Designing a minibinder against Signal peptidase I from Bacillales, one mutant at a time

The target is Signal peptidase I, the membrane-associated protease that clips signal peptides off exported proteins; the chain used here may be just one domain of it. Every structure and every outcome below is computed, not measured at the bench.

Target sequence: MPANLTACYLIKEVIRKQGWVELPAEGTSMYPLIKQGNICRFVPCEAMKLKKGEIILFHTLSGSLVAHRLLSVESLNEQVTYRLKGDTNFGADEPVGQEQLIGKLTSINKGKYRIKLPSLSVHVWSQMILLFPILTVFLRAYLNRRCPNEIYTSSEKN

The binder is a 63-residue helical minibinder. Starting sequence: NIFKEFIKIFKEEFKNDDDFKKFVDYVLQLVKKYEDKFDDDDGEFLLEILSLLIKIYKEMKKQ

Co-folded model of the target and the binder:
């Protein structure tokens, strides 16, 4: 088993055994909800109960850890896939299978305060970013001007 | 409270921009719907978001 996939499976086992995992965020794909250095808490998720707008921790097939927003759950020929997207990314991720899911976000420690999900303010933000694609354009343009060397970093290193 | 001042600033900043009218109306509707239900940490995040959007809008209009 590749070493990076081994780390993903270990995190999966930790969340299964202890009921949660906390990981530091890297990158800007979920800015401004999740900023680099925020500590994100994930709990086990039931794939059949995931809702549009929830933030899901998953691993890519190459073994990167990613936490992105669920856009839709698609079923074709009895295959269930999950469409996920970073808030500041223009396109959705490659389709995600149920076996790649690790958990769902339940809190964000920003240092000076902590957001516990479900949260009313995060619900408002989630509706804004889901309904108005122009916000992704503005956020990415803003980030490109302020953090040009970080514009393509995702939360994959978790 | 504190959202009342930000709502006025937000509305004034976007009042002459038809491209964002639907967005502004939606934001105002959501904030009014929930204005008495935000706790302190929720309120701080939402204020941070609204302030950021005003900042980004002003930067985009300069160009």

The target's site is mostly one long helical stretch, L120 to R146. It offers a greasy, aromatic-rich face (V124, M128, L131, F132, L135, F138, Y142) with two arginines, R145 and R146, at the far end. Beside it sit loop and strand residues, including Y31, P32, L33, K35, K110, Y113 and I115. The binder covers this with two helices. Helix 2 lays F20, F23, Y26, V27, L30 and Y34 along the greasy face. Helix 3 brings F45, I49, L52, I56 and M60, plus the acids D42, E48 and E59. Each mutant below is built on the working design, meaning the best one so far.

The first mutant is E44->Q + I56->K. In the starting design E44 rests against the target's Y113, and I56 sits against F138 and Y142. Applied to the working design, the pair is predicted to disfavor binding strongly, so the start stays in place. The model no longer settles on a clear interface. A likely reason is that lysine puts a charge where a greasy side chain met two aromatic rings, though the pair can't separate the two mutations.

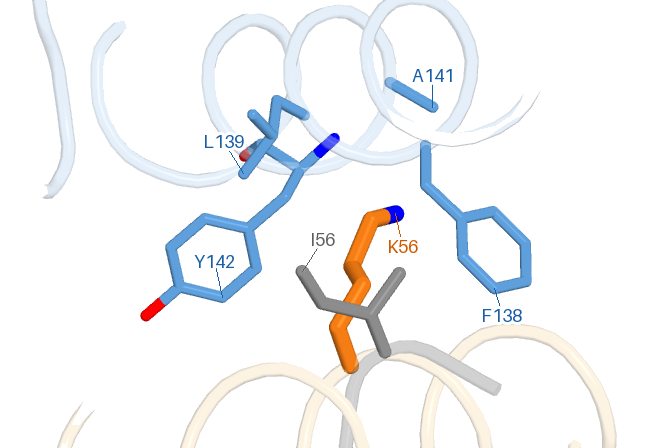
Close-up of I56->K near target residues F138, L139, A141 and Y142, with the old side chain in gray, the new one in orange and the target's residues in blue. Here and below, any dashes link polar atoms that lie close in one sampled model; only those that persist from model to model count as bonds in the text.

Next comes K37->E + F38->W + E48->K + I56->F. K37 only grazes the target's L120, F38 covers L120 and S121, E48 pairs with K35 and hydrogen-bonds Y113, and I56 touches F138 and Y142. In this model, the set appears to leave the binder much worse at binding the target, and it is dropped. No reliable interface remains to inspect. Lysine at 48 would face the target's K35 with like charge, which may contribute.

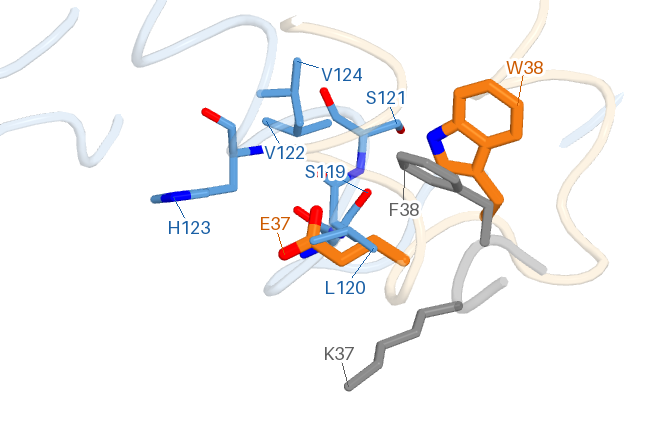
F38->W and K37->E, laid onto the earlier design's pose, with target residues S119 to V124.

The third mutant is F20->Y + K22->F + Y34->E + E48->R. F20 packs against the target's I134 and F138, K22 brushes F132, Y34 covers L120, and E48 holds K35 and Y113. The combination is a large predicted loss for binding, and the start remains the working design. The placement is again too uncertain to read contacts from. One plausible factor is Y34->E, which swaps an aromatic ring for a charge beside a leucine.

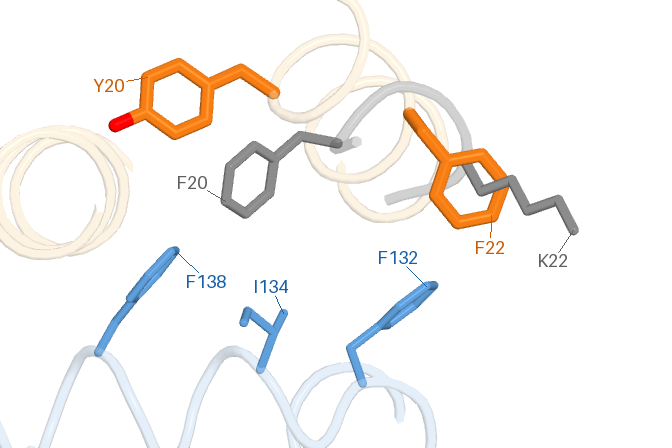
F20->Y and K22->F, laid onto the earlier design's pose, with target residues F132, I134 and F138.

Now a single mutation, L30->A. L30 sits on helix 2 against the target's V124. For this binder, L30->A is predicted to help binding, and it becomes the working design. A30 still touches V124. Elsewhere Y26 reaches M128, Y57 reaches F138, and E59 forms a salt bridge with R146, while K55 loses its hydrogen bond to Y142. The smaller side chain may let the helices settle better against the target.

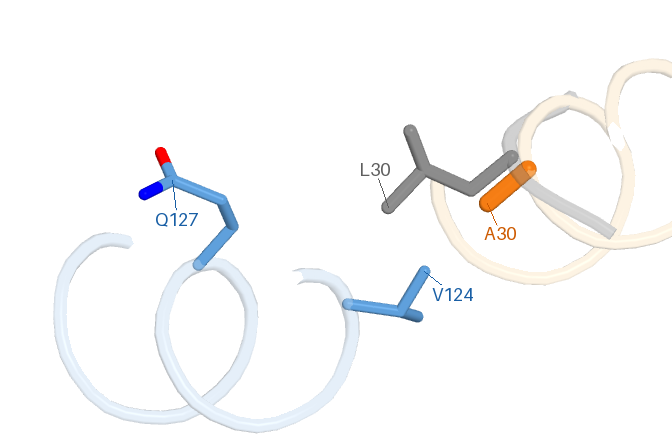
L30->A beside target residues V124 and Q127.

E59->D tests that new salt bridge, since E59 now pairs with the target's R146. Applied to the working design, it is predicted to disfavor binding, so E59 stays. D59 only skims Y142 and R145. K55 regains its hydrogen bond to Y142 and F45 reaches W125, but Y57 lets go of F138. Aspartate carries the same charge on a shorter side chain, so it probably can't reach R146 as well.

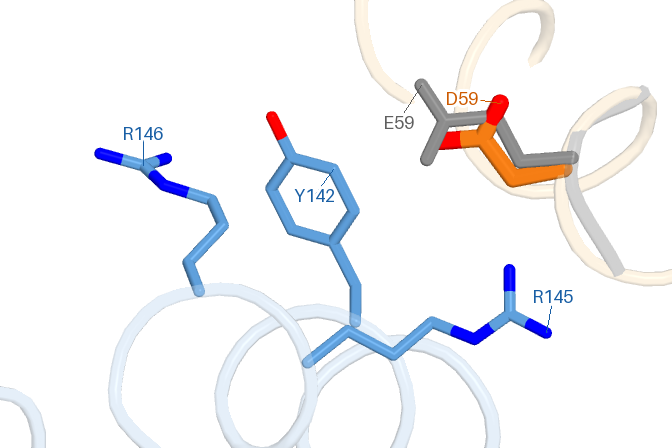
E59->D near target residues Y142, R145 and R146.

The next mutant is A30->L + L52->W + Y57->M + E59->W. A30 touches V124, L52 sits against Y31 and P32, Y57 touches F138, and E59 pairs with R146. In this model, the set appears to leave the binder much worse at binding the target, and nothing is kept. The interface can't be placed with confidence. Tryptophan at 59 has no charge to offer R146, and A30->L undoes the earlier change, but the shares can't be divided.

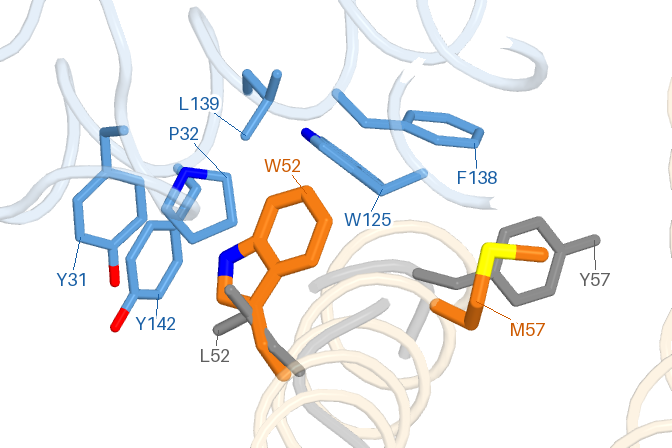
L52->W and Y57->M around target residues Y31, P32, W125, F138, L139 and Y142.

I56->K returns, this time alone. I56 still lies against the target's F138 and Y142. The mutation is a large predicted loss for binding, and I56 stays. The model loses its grip on the interface here too. With no partner mutation to share the blame, the likeliest reading is that this greasy, aromatic pocket has no good place for a charged lysine.

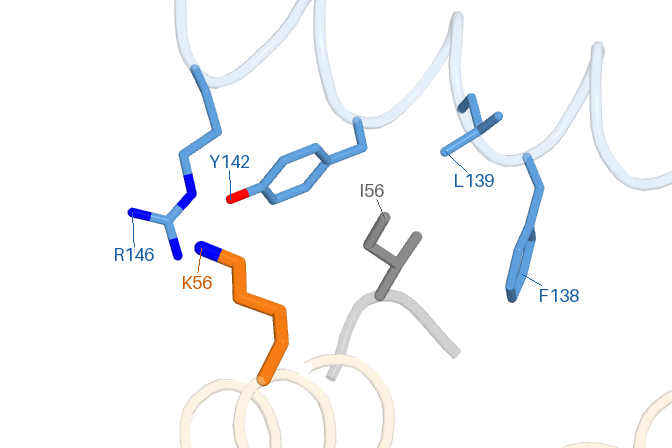
I56->K, laid onto the earlier design's pose, with target residues F138, L139, Y142 and R146.

Then Y26->F + D41->E + K58->E + K62->A. Y26 covers the target's Q127, M128, L131 and F132, D41 touches Y113, and K58 and K62 have no lasting contact. For this binder, the set is predicted to hinder binding badly, and it is discarded. F26 keeps all but L131, and E41 keeps Y113. F45 gains W125, while F20 loses I134 and Y57 loses F138. Those small shifts don't explain so large a drop.

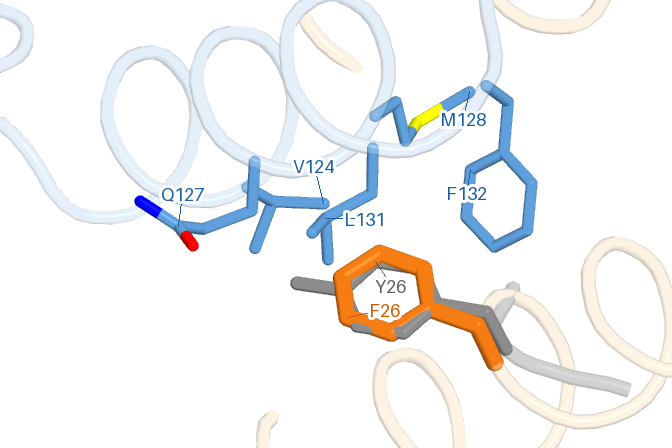
Y26->F among target residues V124, Q127, M128, L131 and F132.

Another four-part mutant is F23->I + F45->W + E48->P + L53->Y. F23 packs against M128, F132 and L135. F45 fills a patch formed by L33, K110, I115, S121 and V122. E48 hydrogen-bonds Y113, and L53 makes only fleeting contact. Applied to the working design, the set is predicted to disfavor binding strongly, so the design is unchanged. No dependable interface comes out. Proline is a poor fit inside a helix, so E48->P is a reasonable suspect, though not an isolated one.

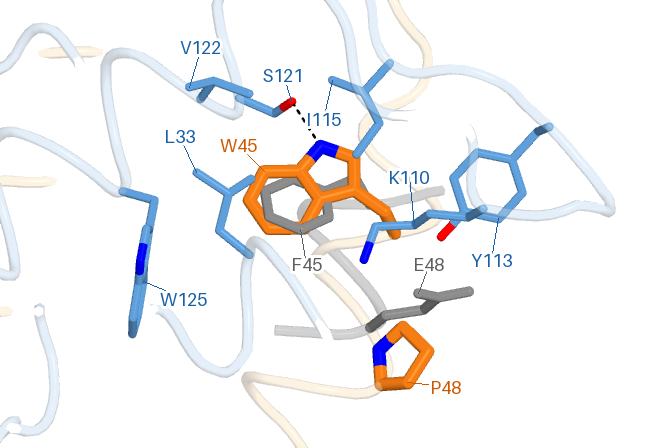
F45->W and E48->P near target residues L33, K110, Y113, I115, S121, V122 and W125.

I49->W is a single mutation at a residue that sits against the target's P32 and W125. In this model, it appears to leave the binder worse at binding the target, and I49 is retained. W49 touches V124, W125 and M128 and hydrogen-bonds the backbone of S121, but gives up P32. F45 gains W125 and Y57 loses F138. More contact isn't automatically better: the bulkier ring may disturb a fit that suits isoleucine.

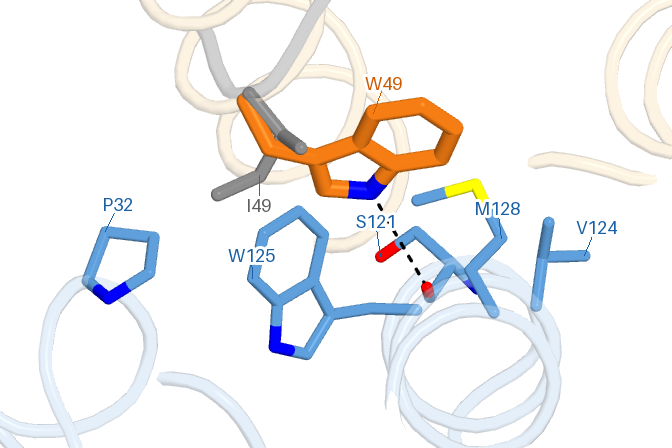
I49->W with target residues P32, S121, V124, W125 and M128.

Next is F38->Y + D42->G + F45->Y + M60->L. F38 covers L120 and S121. D42 hydrogen-bonds S119, S121 and the backbone around them. F45 fills its patch, and M60 touches F138 and A141. The set is a large predicted loss for binding and goes no further. G42 has no steady contact, Y38 loses S121, and Y45 loses K110 and V122, while L60 adds R145. Glycine has no side chain to hydrogen-bond the serines, which may matter most, but the set doesn't prove it.

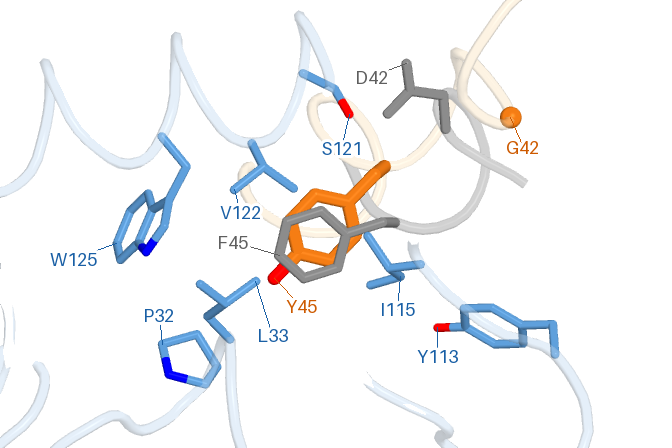
F45->Y and D42->G near target residues P32, L33, Y113, I115, S121, V122 and W125.

Y34->L + E59->L comes next. Y34 lies against the target's L120 and V124, and E59 pairs with R146. For this binder, the pair is predicted to hinder binding severely, and both originals stay. The interface is no longer well defined. Leucine at 59 can't form a salt bridge, which fits the loss already seen with aspartate there, but Y34->L may contribute as well.

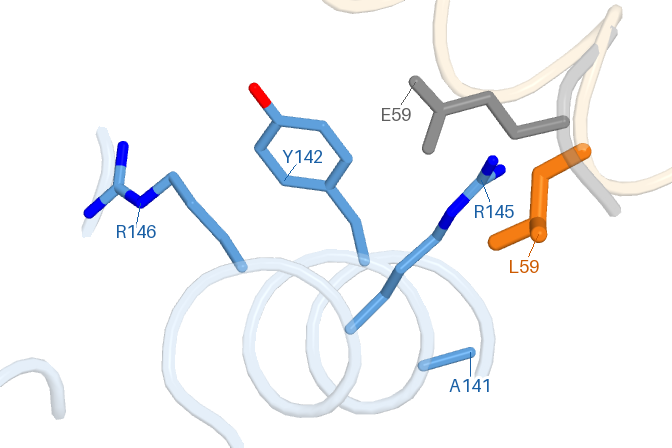
E59->L near target residues A141, Y142, R145 and R146.

The following mutant is K22->R + F23->I + V24->M + D41->E. K22 grazes F132, F23 packs against M128, F132 and L135, V24 has no steady contact, and D41 touches Y113. Applied to the working design, the set is predicted to favor binding, and all four mutations carry forward. I23 trades M128 for F138, and the other three behave much as before. F45 gains W125 and K55 gains Y142, while F20 loses I134, Y57 loses F138, and D42 loses its backbone hydrogen bond to S121. Isoleucine keeps position 23 greasy with less bulk, but the contacts are too mixed to credit one mutation.

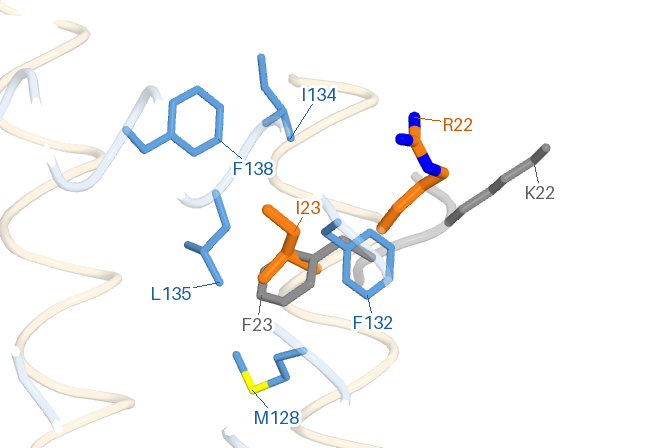
F23->I and K22->R near target residues M128, F132, I134, L135 and F138.

V27->L + K37->R builds on that. V27 touches the target's M128, and K37 just brushes L120. In this model, the pair appears to leave the binder better at binding the target, and it becomes the working design. L27 keeps M128, R37 now lies firmly against L120, and F45 gives up K110. Both new side chains are larger, which may fill the interface a little better, but which one matters is unresolved.

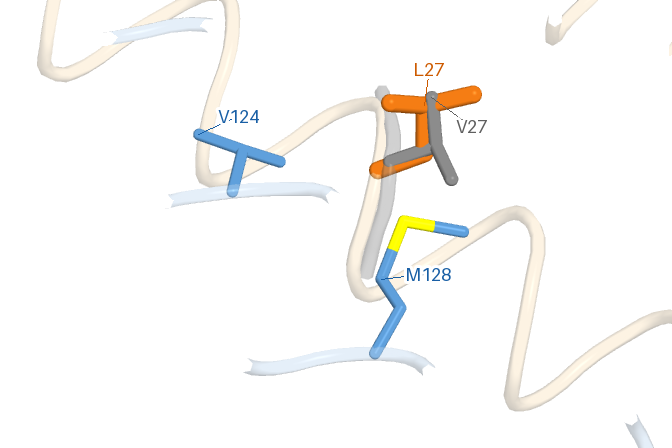
V27->L with target residues V124 and M128.

Then L27->E + L46->M + E48->Y + L52->F. L27 touches M128, L46 touches S121, E48 pairs with K110 and hydrogen-bonds Y113, and L52 sits against Y31, P32 and Y142. The set is a large predicted loss for binding, and the working design stands. There is no trustworthy pose to read. Glutamate at 27 puts charge against a greasy methionine, and tyrosine at 48 can't replace the salt bridge; either could play a part.

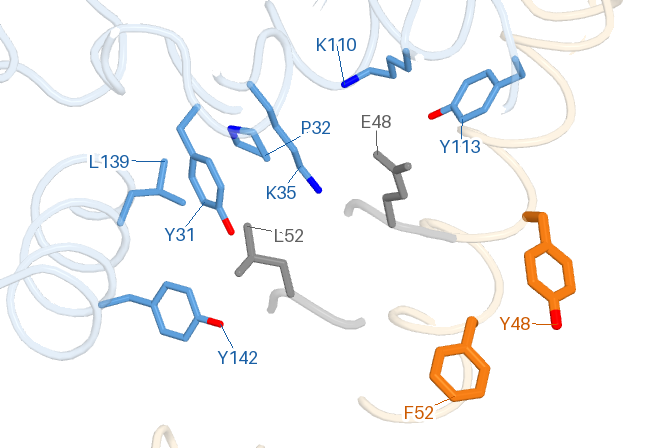
L52->F and E48->Y, laid onto the earlier design's pose, with target residues Y31, P32, K35, K110, Y113, L139 and Y142.

K55->E is tried by itself. K55 leans on the target's Y142, close to the arginines. For this binder, K55->E is predicted to be binding-neutral, so it isn't adopted. E55 keeps Y142 and adds a salt bridge with R146. Opposite charges explain the new contact, but E59 already serves that arginine end, which may be why nothing is gained.

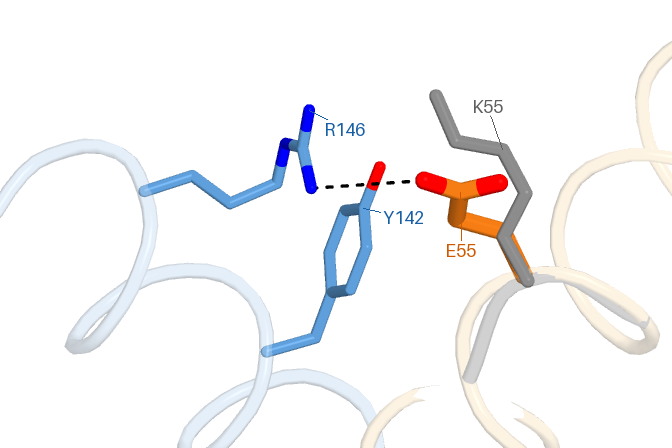
K55->E near target residues Y142 and R146.

Y26->F + K55->E pairs that mutation with one on helix 2, where Y26 covers Q127, M128, L131 and F132. Applied to the working design, the pair is predicted to be binding-neutral, and it isn't carried forward. F26 keeps all four contacts, and E55 touches and hydrogen-bonds Y142 while pairing with R146. The aromatic ring at 26 seems to matter more than its hydroxyl.

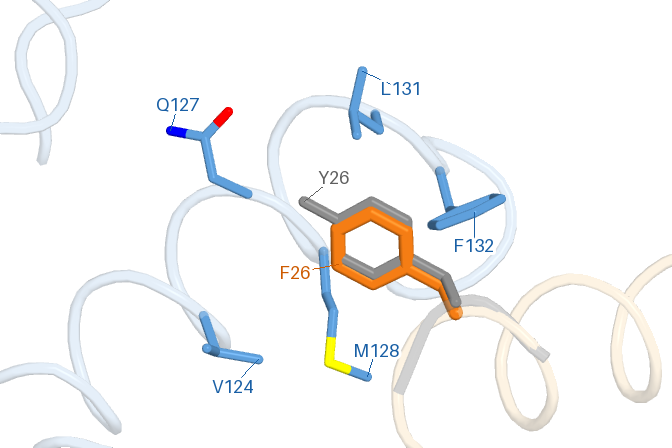
Y26->F among target residues V124, Q127, M128, L131 and F132.

Next, R22->K + Y26->F + E41->K + D42->N. R22 lies against F132, Y26 holds its four residues, E41 touches Y113, and D42 hydrogen-bonds S119 and S121. In this model, the set appears to leave the binder much worse at binding the target, and it is rejected. K22 only grazes F132, K41 has no steady contact, and N42 keeps just a hydrogen bond from its own backbone to S121. F26 holds its contacts, F38 gains S121 and R37 loses L120. The lost acids at 41 and 42 are the likelier cause.

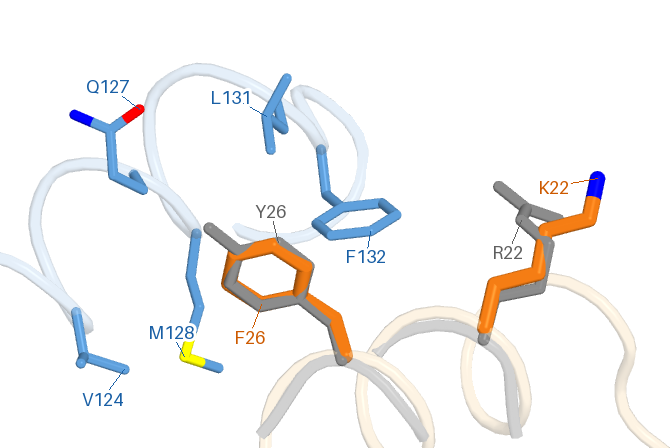
Y26->F and R22->K among target residues V124, Q127, M128, L131 and F132.

The last mutant is R22->N + Y26->S + Y34->L + L46->N. R22 touches F132, Y26 covers its four residues, Y34 lies against L120 and V124, and L46 touches S121. The set is a large predicted loss for binding, and the working design survives. The interface can't be located reliably. Serine is small and polar, so it can't replace the broad aromatic contact at 26, though three other mutations come with it.

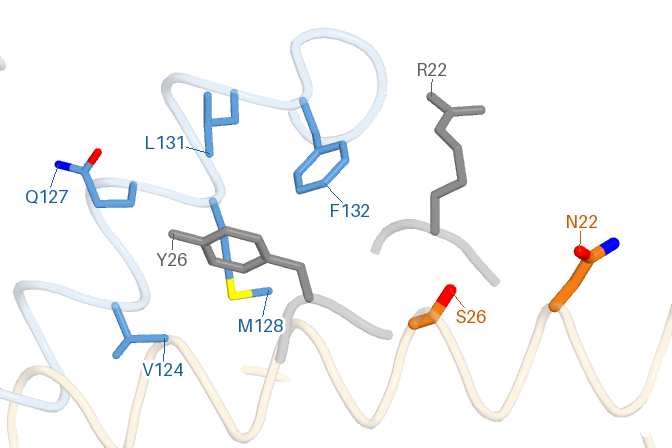
Y26->S and R22->N, laid onto the earlier design's pose, with target residues V124, Q127, M128, L131 and F132.

That leaves the V27->L + K37->R mutant as the overall best, predicted to be far better than the start. It carries K22->R, F23->I, V24->M, V27->L, L30->A, K37->R and D41->E. Final sequence: NIFKEFIKIFKEEFKNDDDFKRIMDYLLQAVKKYEDRFDDEDGEFLLEILSLLIKIYKEMKKQ

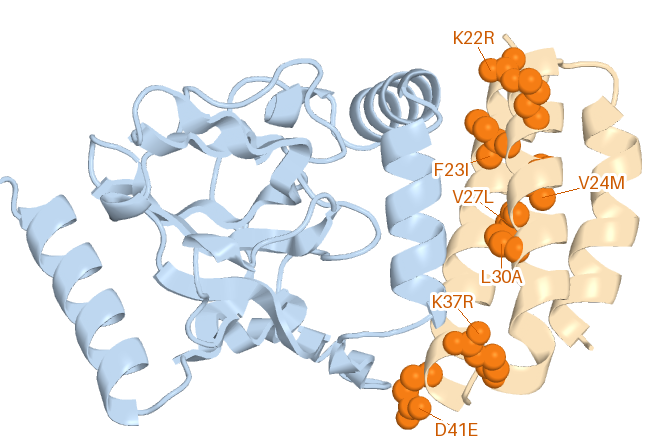
The whole final complex, target in pale blue and binder in pale orange, with the side chains that differ from the start shown as orange spheres.

So what does this target want from a binder? The predictions favor greasy side chains along its helical face. Position 56 should stay greasy, since lysine fails there even alone. Position 49 prefers isoleucine to tryptophan, and 30 prefers alanine to leucine. Position 26 wants an aromatic ring, and tyrosine or phenylalanine will do. Isoleucine at 23 and leucine at 27 arrive in sets that gain, so their own shares are unknown.

Acids suit the polar spots. Glutamate at 59 reaches the arginine end better than aspartate. Keep aspartate at 42 for the serines and glutamate at 48 for K110 and Y113; every replacement tried at either falls in a losing set, though never alone. The same caution covers F45, L52 and Y34. Position 55 is forgiving, with lysine and glutamate about equal. Above all, avoid charge against the greasy face, and don't assume that a bigger side chain or a longer contact list means better predicted binding.